How does a small helical protein grip a surface that is part oily and part polar? The site on this monooxygenase is built largely from strands, with a helix and loops alongside. A binder must cover hydrophobic side chains there while finding partners for the polar groups it takes out of water.

Target sequence: MSATAANVYIALQNNDDTRPIIDAITEANPHAVVSQFPAMVKIDAPGHLTIVRELVAGKLGRDWDLQEIHLNLISLCGNIDEDEDAFTLRWNA

Starting binder: SEMEEIKRKILEILRKIMRFLEAQSGDEYDASPSIIEYFDKILSKSKEAMIGVLQRWASILEPFVEENPEIREVYEEILELLRRLQ

The predicted pose of the binder on its target:
Amino acid sequence: MSATAANVYIALQNNDDTRPIIDAITEANPHAVVSQFPAMVKIDAPGHLTIVRELVAGKLGRDWDLQEIHLNLISLCGNIDEDEDAFTLRWNA
Amino acid sequence: SEMEEIKRKILEILRKIMRFLEAQSGDEYDASPSIIEYFDKILSKSKEAMIGVLQRWASILEPFVEENPEIREVYEEILELLRRLQ
Repeated sequence: MSATAANVYIALQNNDDTRPIIDAITEANPHAVVSQFPAMVKIDAPGHLTIVRELVAGKLGRDWDLQEIHLNLISLCGNIDEDEDAFTLRWNA
Repeated sequence: SEMEEIKRKILEILRKIMRFLEAQSGDEYDASPSIIEYFDKILSKSKEAMIGVLQRWASILEPFVEENPEIREVYEEILELLRRLQ
């Protein structure tokens, strides 16, 4: 674990549509901390945070494209590294 | 063009929302190049994408409008842009 890593985060709407997505994120990122606010859920992690397409699709019970994350996205912080399998927020270390 | 102007305004609204979230949570919410670039790509896809983003932001901001004049201004700007797109 890098001592210089700042937190990355993603903030999503707090509704029924995002709950499976949040569950998948927390499963893939055991180091992450979830904070709930009236209108949003914020997920913080030191260094990096990865959203895995297959895990989200499994939680939803249907196909899901990583680009669909914008439908629920409020904010994020970190450098985006995305391919068809995963969407990662991280800092260049 | 009118669509490029509307996109610029939407991205400025994003910056305002980020500052508001920082004030509400005490956490840093930076309008990093990453989030700006991400929404620039999404907003460039279609008018429907612009509408969807604006509708979601309006929903998120609405509970805060009564007590936050700056947010009320942003909320009203969102509604105006929605009228121009619809």

All structures and outcomes here are computed predictions, and none comes from an assay. Each variant is compared with the template, the best design so far. Changes are always in the binder.

## Variant 1

What does D30K, a charge reversal in the loop between helices 1 and 2, do?

Result: Predicted binding is essentially unchanged, and the start remains the template. Neither design can be placed reliably on the target, so there are no contacts to interpret.

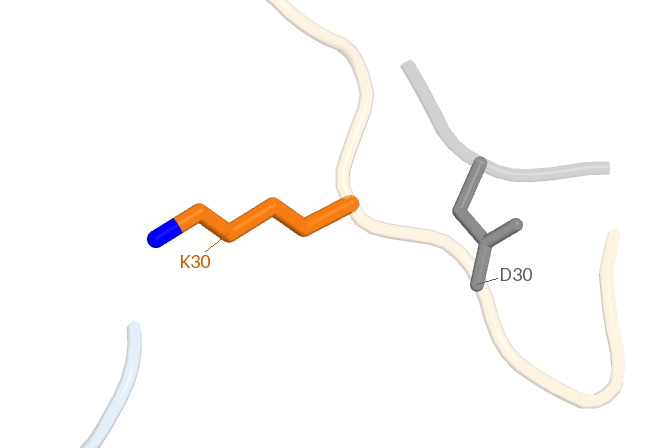
D30K, with the old side chain gray and the new one orange; target residues are blue in close-ups, but none is near enough to appear here. Throughout, dashed lines are the polar contacts of just the one model drawn; the text follows the consensus of the predictions, so the two can differ.

## Variant 2

What if L21N+S34L makes helix 1 more polar and helix 2 more hydrophobic?

Result: The variant ranks lower and is dropped. Its placement is as uncertain as the template's, leaving the cause open.

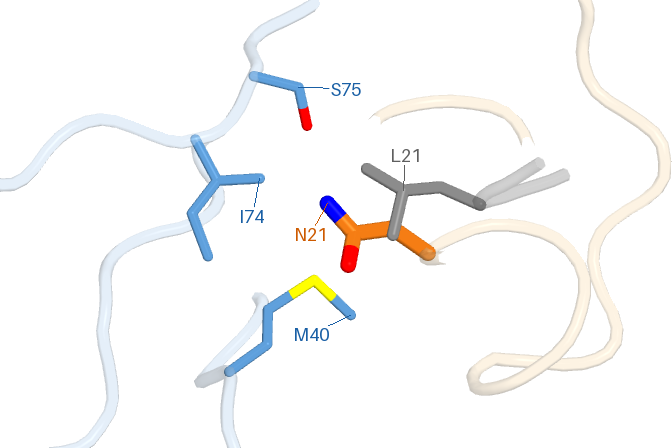
L21N beside target M40, I74 and S75.

## Variant 3

Does it matter if Y29F removes a hydroxyl from the loop?

Result: Predicted binding is improved, and this becomes the template. The binder now has a defined pose, with F29 against target M40 and K42. A plain ring plausibly suits the methionine and the lysine's hydrocarbon stem, having no hydroxyl to bury.

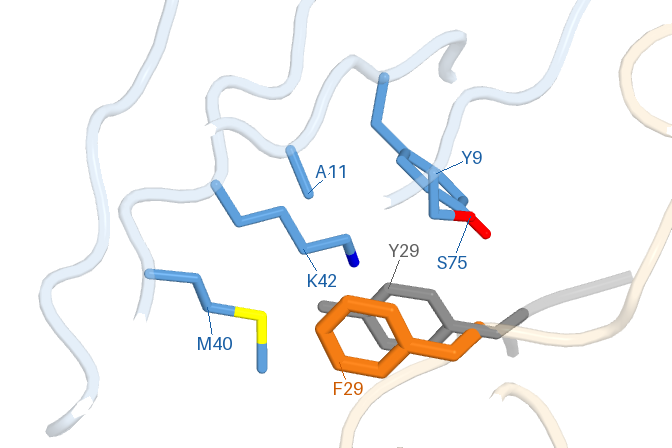
Y29F among target Y9, A11, M40, K42 and S75.

## Variant 4

How does I35K+R56M fare, adding a charge to helix 2 and removing one from helix 3?

Result: It ranks lower and is discarded. In the template, I35 touches target S75 and L76, while R56 lies against target Q13, L71 and N72 and hydrogen-bonds to the backbone of H70 and L71. The variant has no dependable pose. Methionine cannot make those side-chain bonds, and lysine is costly to bury, so either could be responsible.

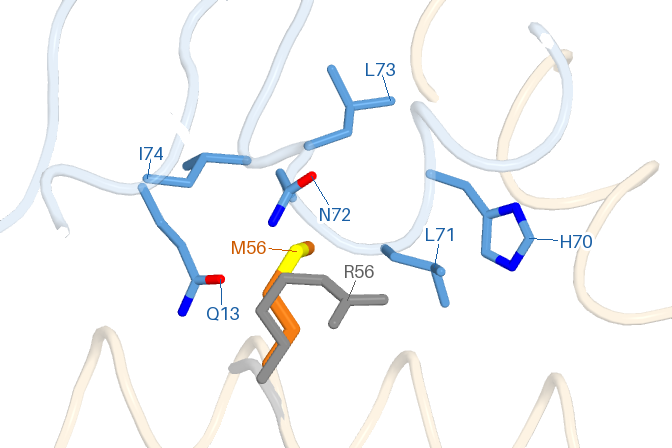
R56M laid onto the earlier pose, near target Q13 and H70 through I74.

## Variant 5

What happens when D30K+I35A pairs the loop's charge reversal with a smaller helix 2 residue?

Result: The pair is predicted to stabilize the complex greatly, and both changes are kept. Where D30 only grazes target Y9, K30 hydrogen-bonds to it through its own backbone. A35 retains target L76 but gives up S75, which binder F39 now reaches. Binder W57 gains packing and a hydrogen bond to the backbone of target I74. Less bulk may let the helices settle closer, though this variant alone cannot divide the credit.

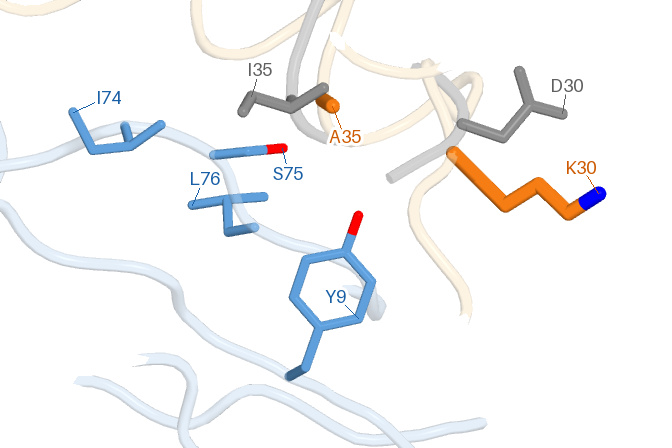
D30K+I35A with target Y9, I74, S75 and L76.

## Variant 6

What comes of M18Q+W57Y, an amide in helix 1 and a smaller ring in helix 3?

Result: Predicted binding is reduced, so the template stands. Q18 replaces packing against target S75 with a hydrogen bond, and Y57 preserves the contacts with target I74. The loop gains hydrogen bonds, but binder D27 leaves target F37, and binder P63 and F64 leave target P38. The new polar contacts may not repay the lost packing.

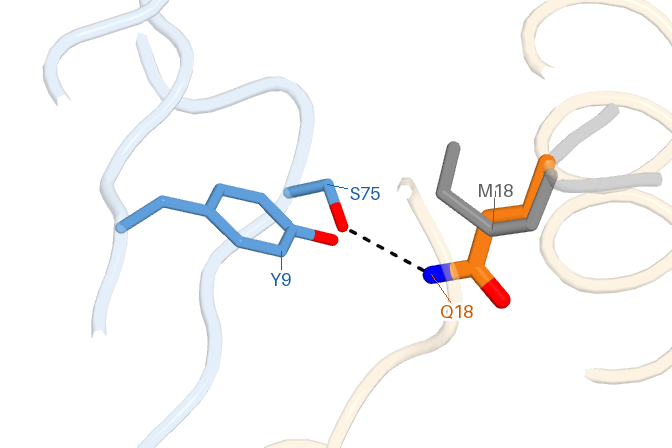
M18Q near target Y9 and S75.

## Variant 7

What if A35I alone restores the branched side chain in helix 2?

Result: The variant ranks far lower, and A35 stays. I35 regains target S75, while binder F39 loses it and W57 loses its hold on target I74. This isolates position 35: alanine apparently helps by making room for the aromatic residues to engage.

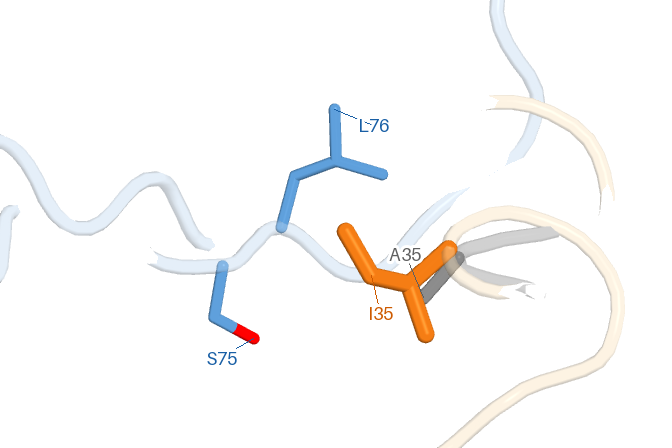
A35I beside target S75 and L76.

## Variant 8

How does the loop respond to D27H, which trades a carboxylate for a ring?

Result: This variant ranks higher and becomes the template. Both residues touch target F37, and histidine may be the better neighbor for an aromatic ring. Yet some helix 3 packing against target I74 and P38 disappears, so the contacts do not fully explain the gain.

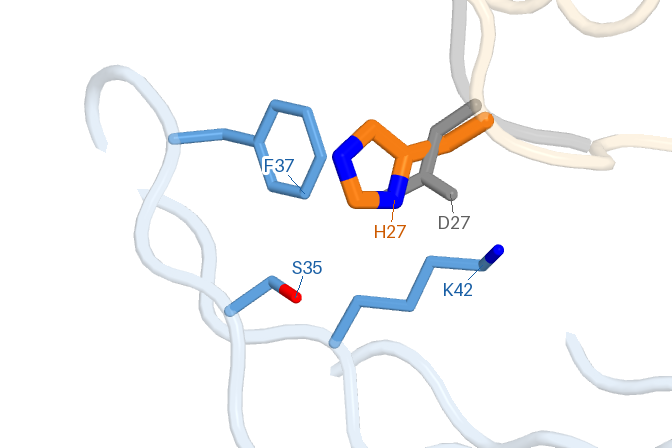
D27H with target S35, F37 and K42.

## Variant 9

What follows from F29Y+K30L, a hydroxyl and a hydrophobic side chain side by side in the loop?

Result: Predicted binding is sharply reduced, and neither is kept. The pose shifts, and position 29 exchanges its packing against target F37, M40 and K42 for a backbone hydrogen bond to Y9. L30 takes over target M40 and K42, but binder H27 loses F37. Binder E28 forms a salt bridge with target K42 while approaching the like charge of D44, which may offset that attraction.

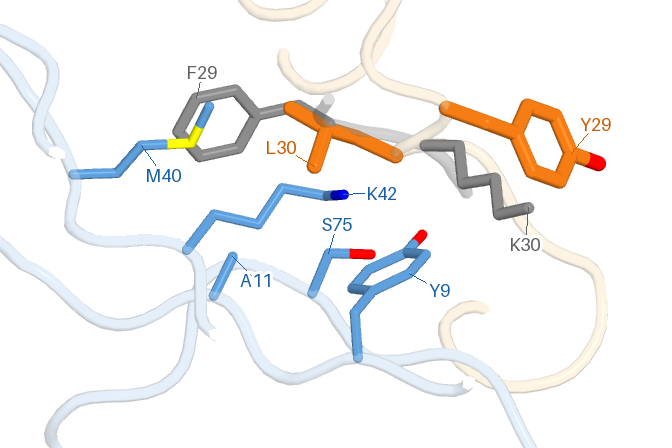
F29Y+K30L, with the old binder laid onto the new pose, near target Y9, A11, M40, K42 and S75.

## Variant 10

And what does F29Y do by itself?

Result: It is predicted to destabilize the complex greatly, so F29 stays. The template's ring rests on target F37, M40 and K42, whereas the variant cannot be placed with confidence. In this template, the hydroxyl seems ill suited to that largely nonpolar patch.

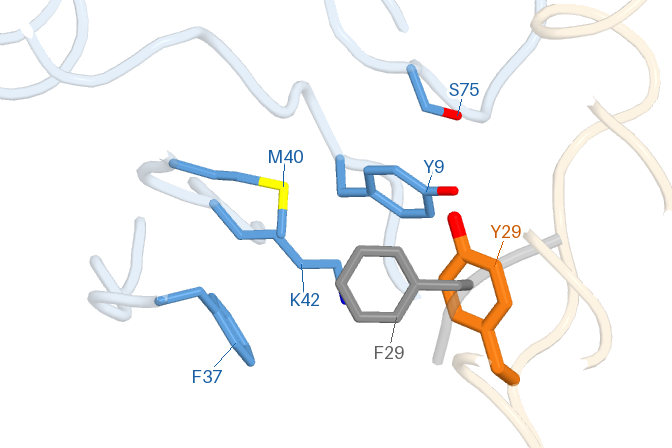
F29Y laid onto the earlier pose, among target Y9, F37, M40, K42 and S75.

## Variant 11

Where does F39L+I42E rank, with a ring removed and an acid added in helix 2?

Result: It ranks far lower and is set aside. F39 covers target L73 and S75, but L39 makes no lasting contact. E42 still touches target H70 and adds a hydrogen bond, while binder W57 loses its bond to target I74. Leucine may lack the necessary reach, though the two changes are not separated.

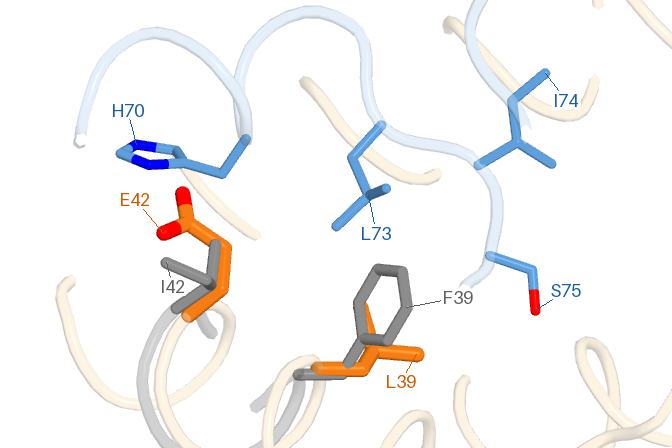
F39L+I42E beside target H70, L73, I74 and S75.

## Variant 12

What if F29Y+I60A combines the loop tyrosine with a smaller residue in helix 3?

Result: Predicted binding is improved, and both changes enter the template. I60 touches target A39, M40 and I74, while A60 touches only I74. The pose shifts, and Y29 now lies against target N7, Y9, D44 and C77, hydrogen-bonding to K42 and D44. Binder H27 moves from target F37 to N7, and binder L21 and E22 reach target K42 and Y9, respectively.

Only I60A distinguishes this design from variant 10. The alanine probably permits a pose in which the tyrosine hydroxyl finds polar partners.

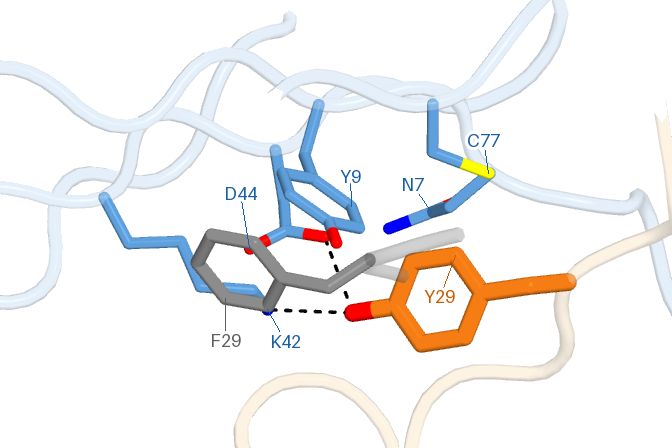
F29Y, with the old binder laid onto the new pose, among target N7, Y9, K42, D44 and C77.

## Variant 13

How does A60L, adding hydrophobic surface to helix 3, affect the complex?

Result: Strong destabilization is predicted, and A60 is retained. Alanine fits against target I74, but with leucine no reliable pose emerges. The arrangement used by Y29 seems to leave little room here.

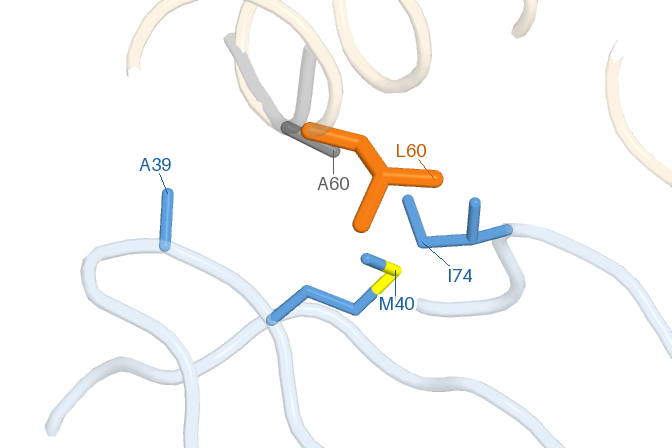
A60L laid onto the earlier pose, near target A39, M40 and I74.

## Variant 14

What about E28M+I42S, which removes a loop charge and shortens a helix 2 side chain?

Result: The variant ranks far lower, leaving the template in place. There, E28 shares a backbone-to-backbone hydrogen bond with target N7, and I42 leans on target H70. The variant's pose is uncertain. Methionine could make the same backbone bond, so lost packing at 42 is a plausible but unproven cause.

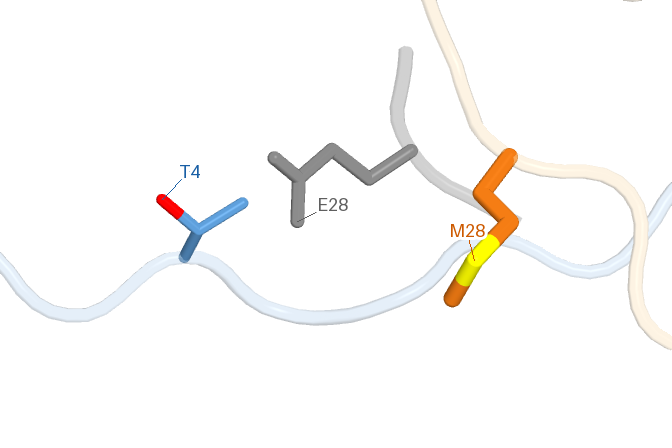
E28M laid onto the earlier pose, near target T4.

## Variant 15

What happens when K30G removes a loop side chain altogether?

Result: Predicted binding is about the same, and K30 stays. Lysine rests against target A6 and W91, which glycine merely brushes, while binder S32 gains contact with target G78. The lysine side chain appears to contribute little.

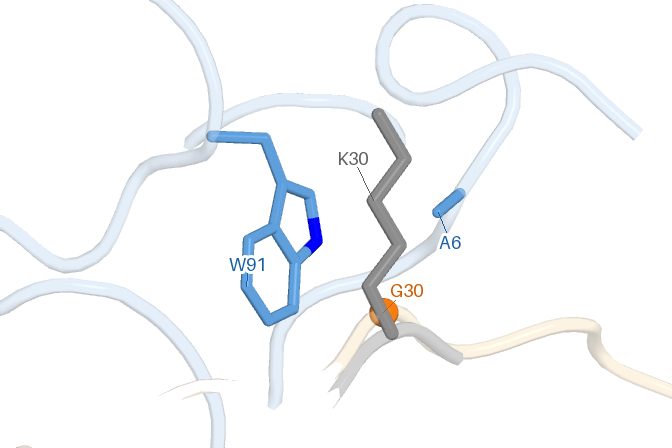
K30G beside target A6 and W91.

## Variant 16

How does A31P+S59E do, stiffening the loop and adding an acid to helix 3?

Result: Predicted binding is greatly reduced, and the pair is dropped. Neither original residue has much target contact. E59 gains a hydrogen bond to target Q13, but binder E22, E28 and Y29 lose contacts with target Y9, N7 and D44, respectively. Proline, which makes no persistent contact itself, may distort the loop, although it is not tested alone.

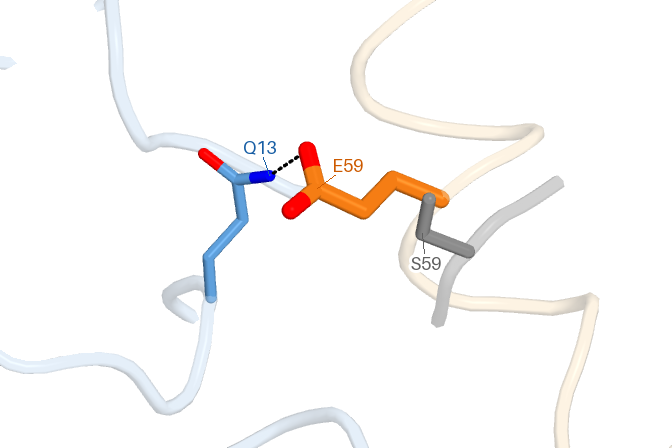
S59E near target Q13.

## Variant 17

What if W57M replaces the indole in helix 3 with a flexible chain?

Result: The variant ranks far lower, so W57 stays. Tryptophan sits against target I74 and hydrogen-bonds to its backbone. Methionine only skims target L71, in a different pose. The indole probably anchors the binder by combining a broad surface with a hydrogen-bond donor.

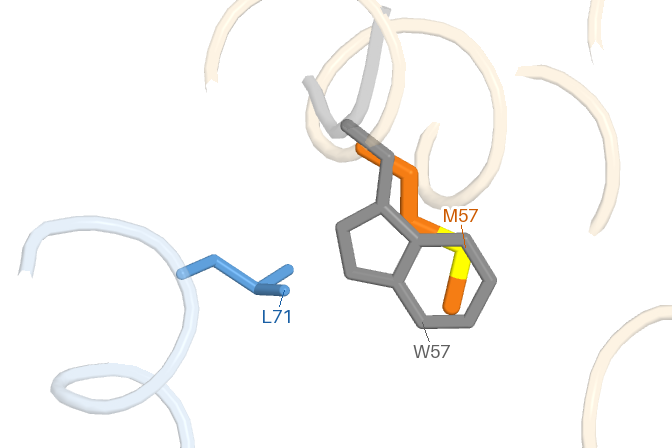
W57M, with the old binder laid onto the new pose, near target L71.

## What does this target want?

The best design is variant 12, which ranks far higher than the start. It carries D27H+D30K+I35A+I60A, with position 29 back at tyrosine.

Final sequence: SEMEEIKRKILEILRKIMRFLEAQSGHEYKASPSAIEYFDKILSKSKEAMIGVLQRWASALEPFVEENPEIREVYEEILELLRRLQ

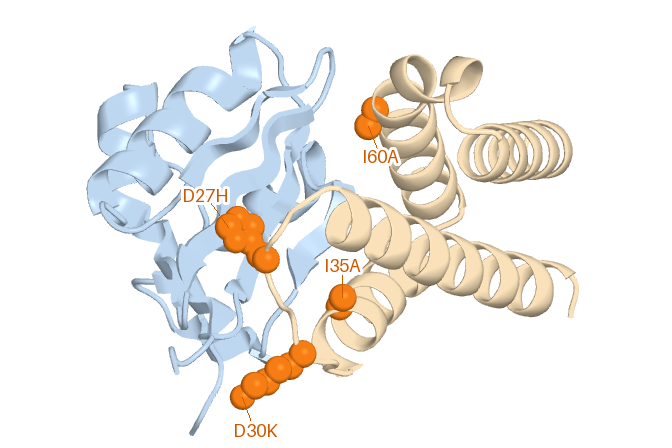
The final complex, with the target pale blue, the binder pale orange and side chains that differ from the start as orange spheres.

The predictions favor large side chains flanked by small ones. Binder F39 covers target L73 and S75, I42 meets target H70, and W57 and R56 donate hydrogen bonds to the target backbone. Binder Y38 and F64 add aromatic packing, though neither is varied. Alanines at 35 and 60 appear to give these helices room to settle.

In the loop, the predictions favor histidine over aspartate at 27 and tolerate glycine at 30. The ring at 29 depends on its setting: phenylalanine is preferred with I60, while tyrosine does well with A60, where it reaches target K42 and D44.

They disfavor added bulk at 35 or 60 and loss of the indole at 57. With less certainty, because the changes come in pairs, they also disfavor shrinking F39, making I42 polar, replacing R56 or putting proline at 31. An extra hydrogen bond is no guarantee of better predicted binding when existing packing is lost.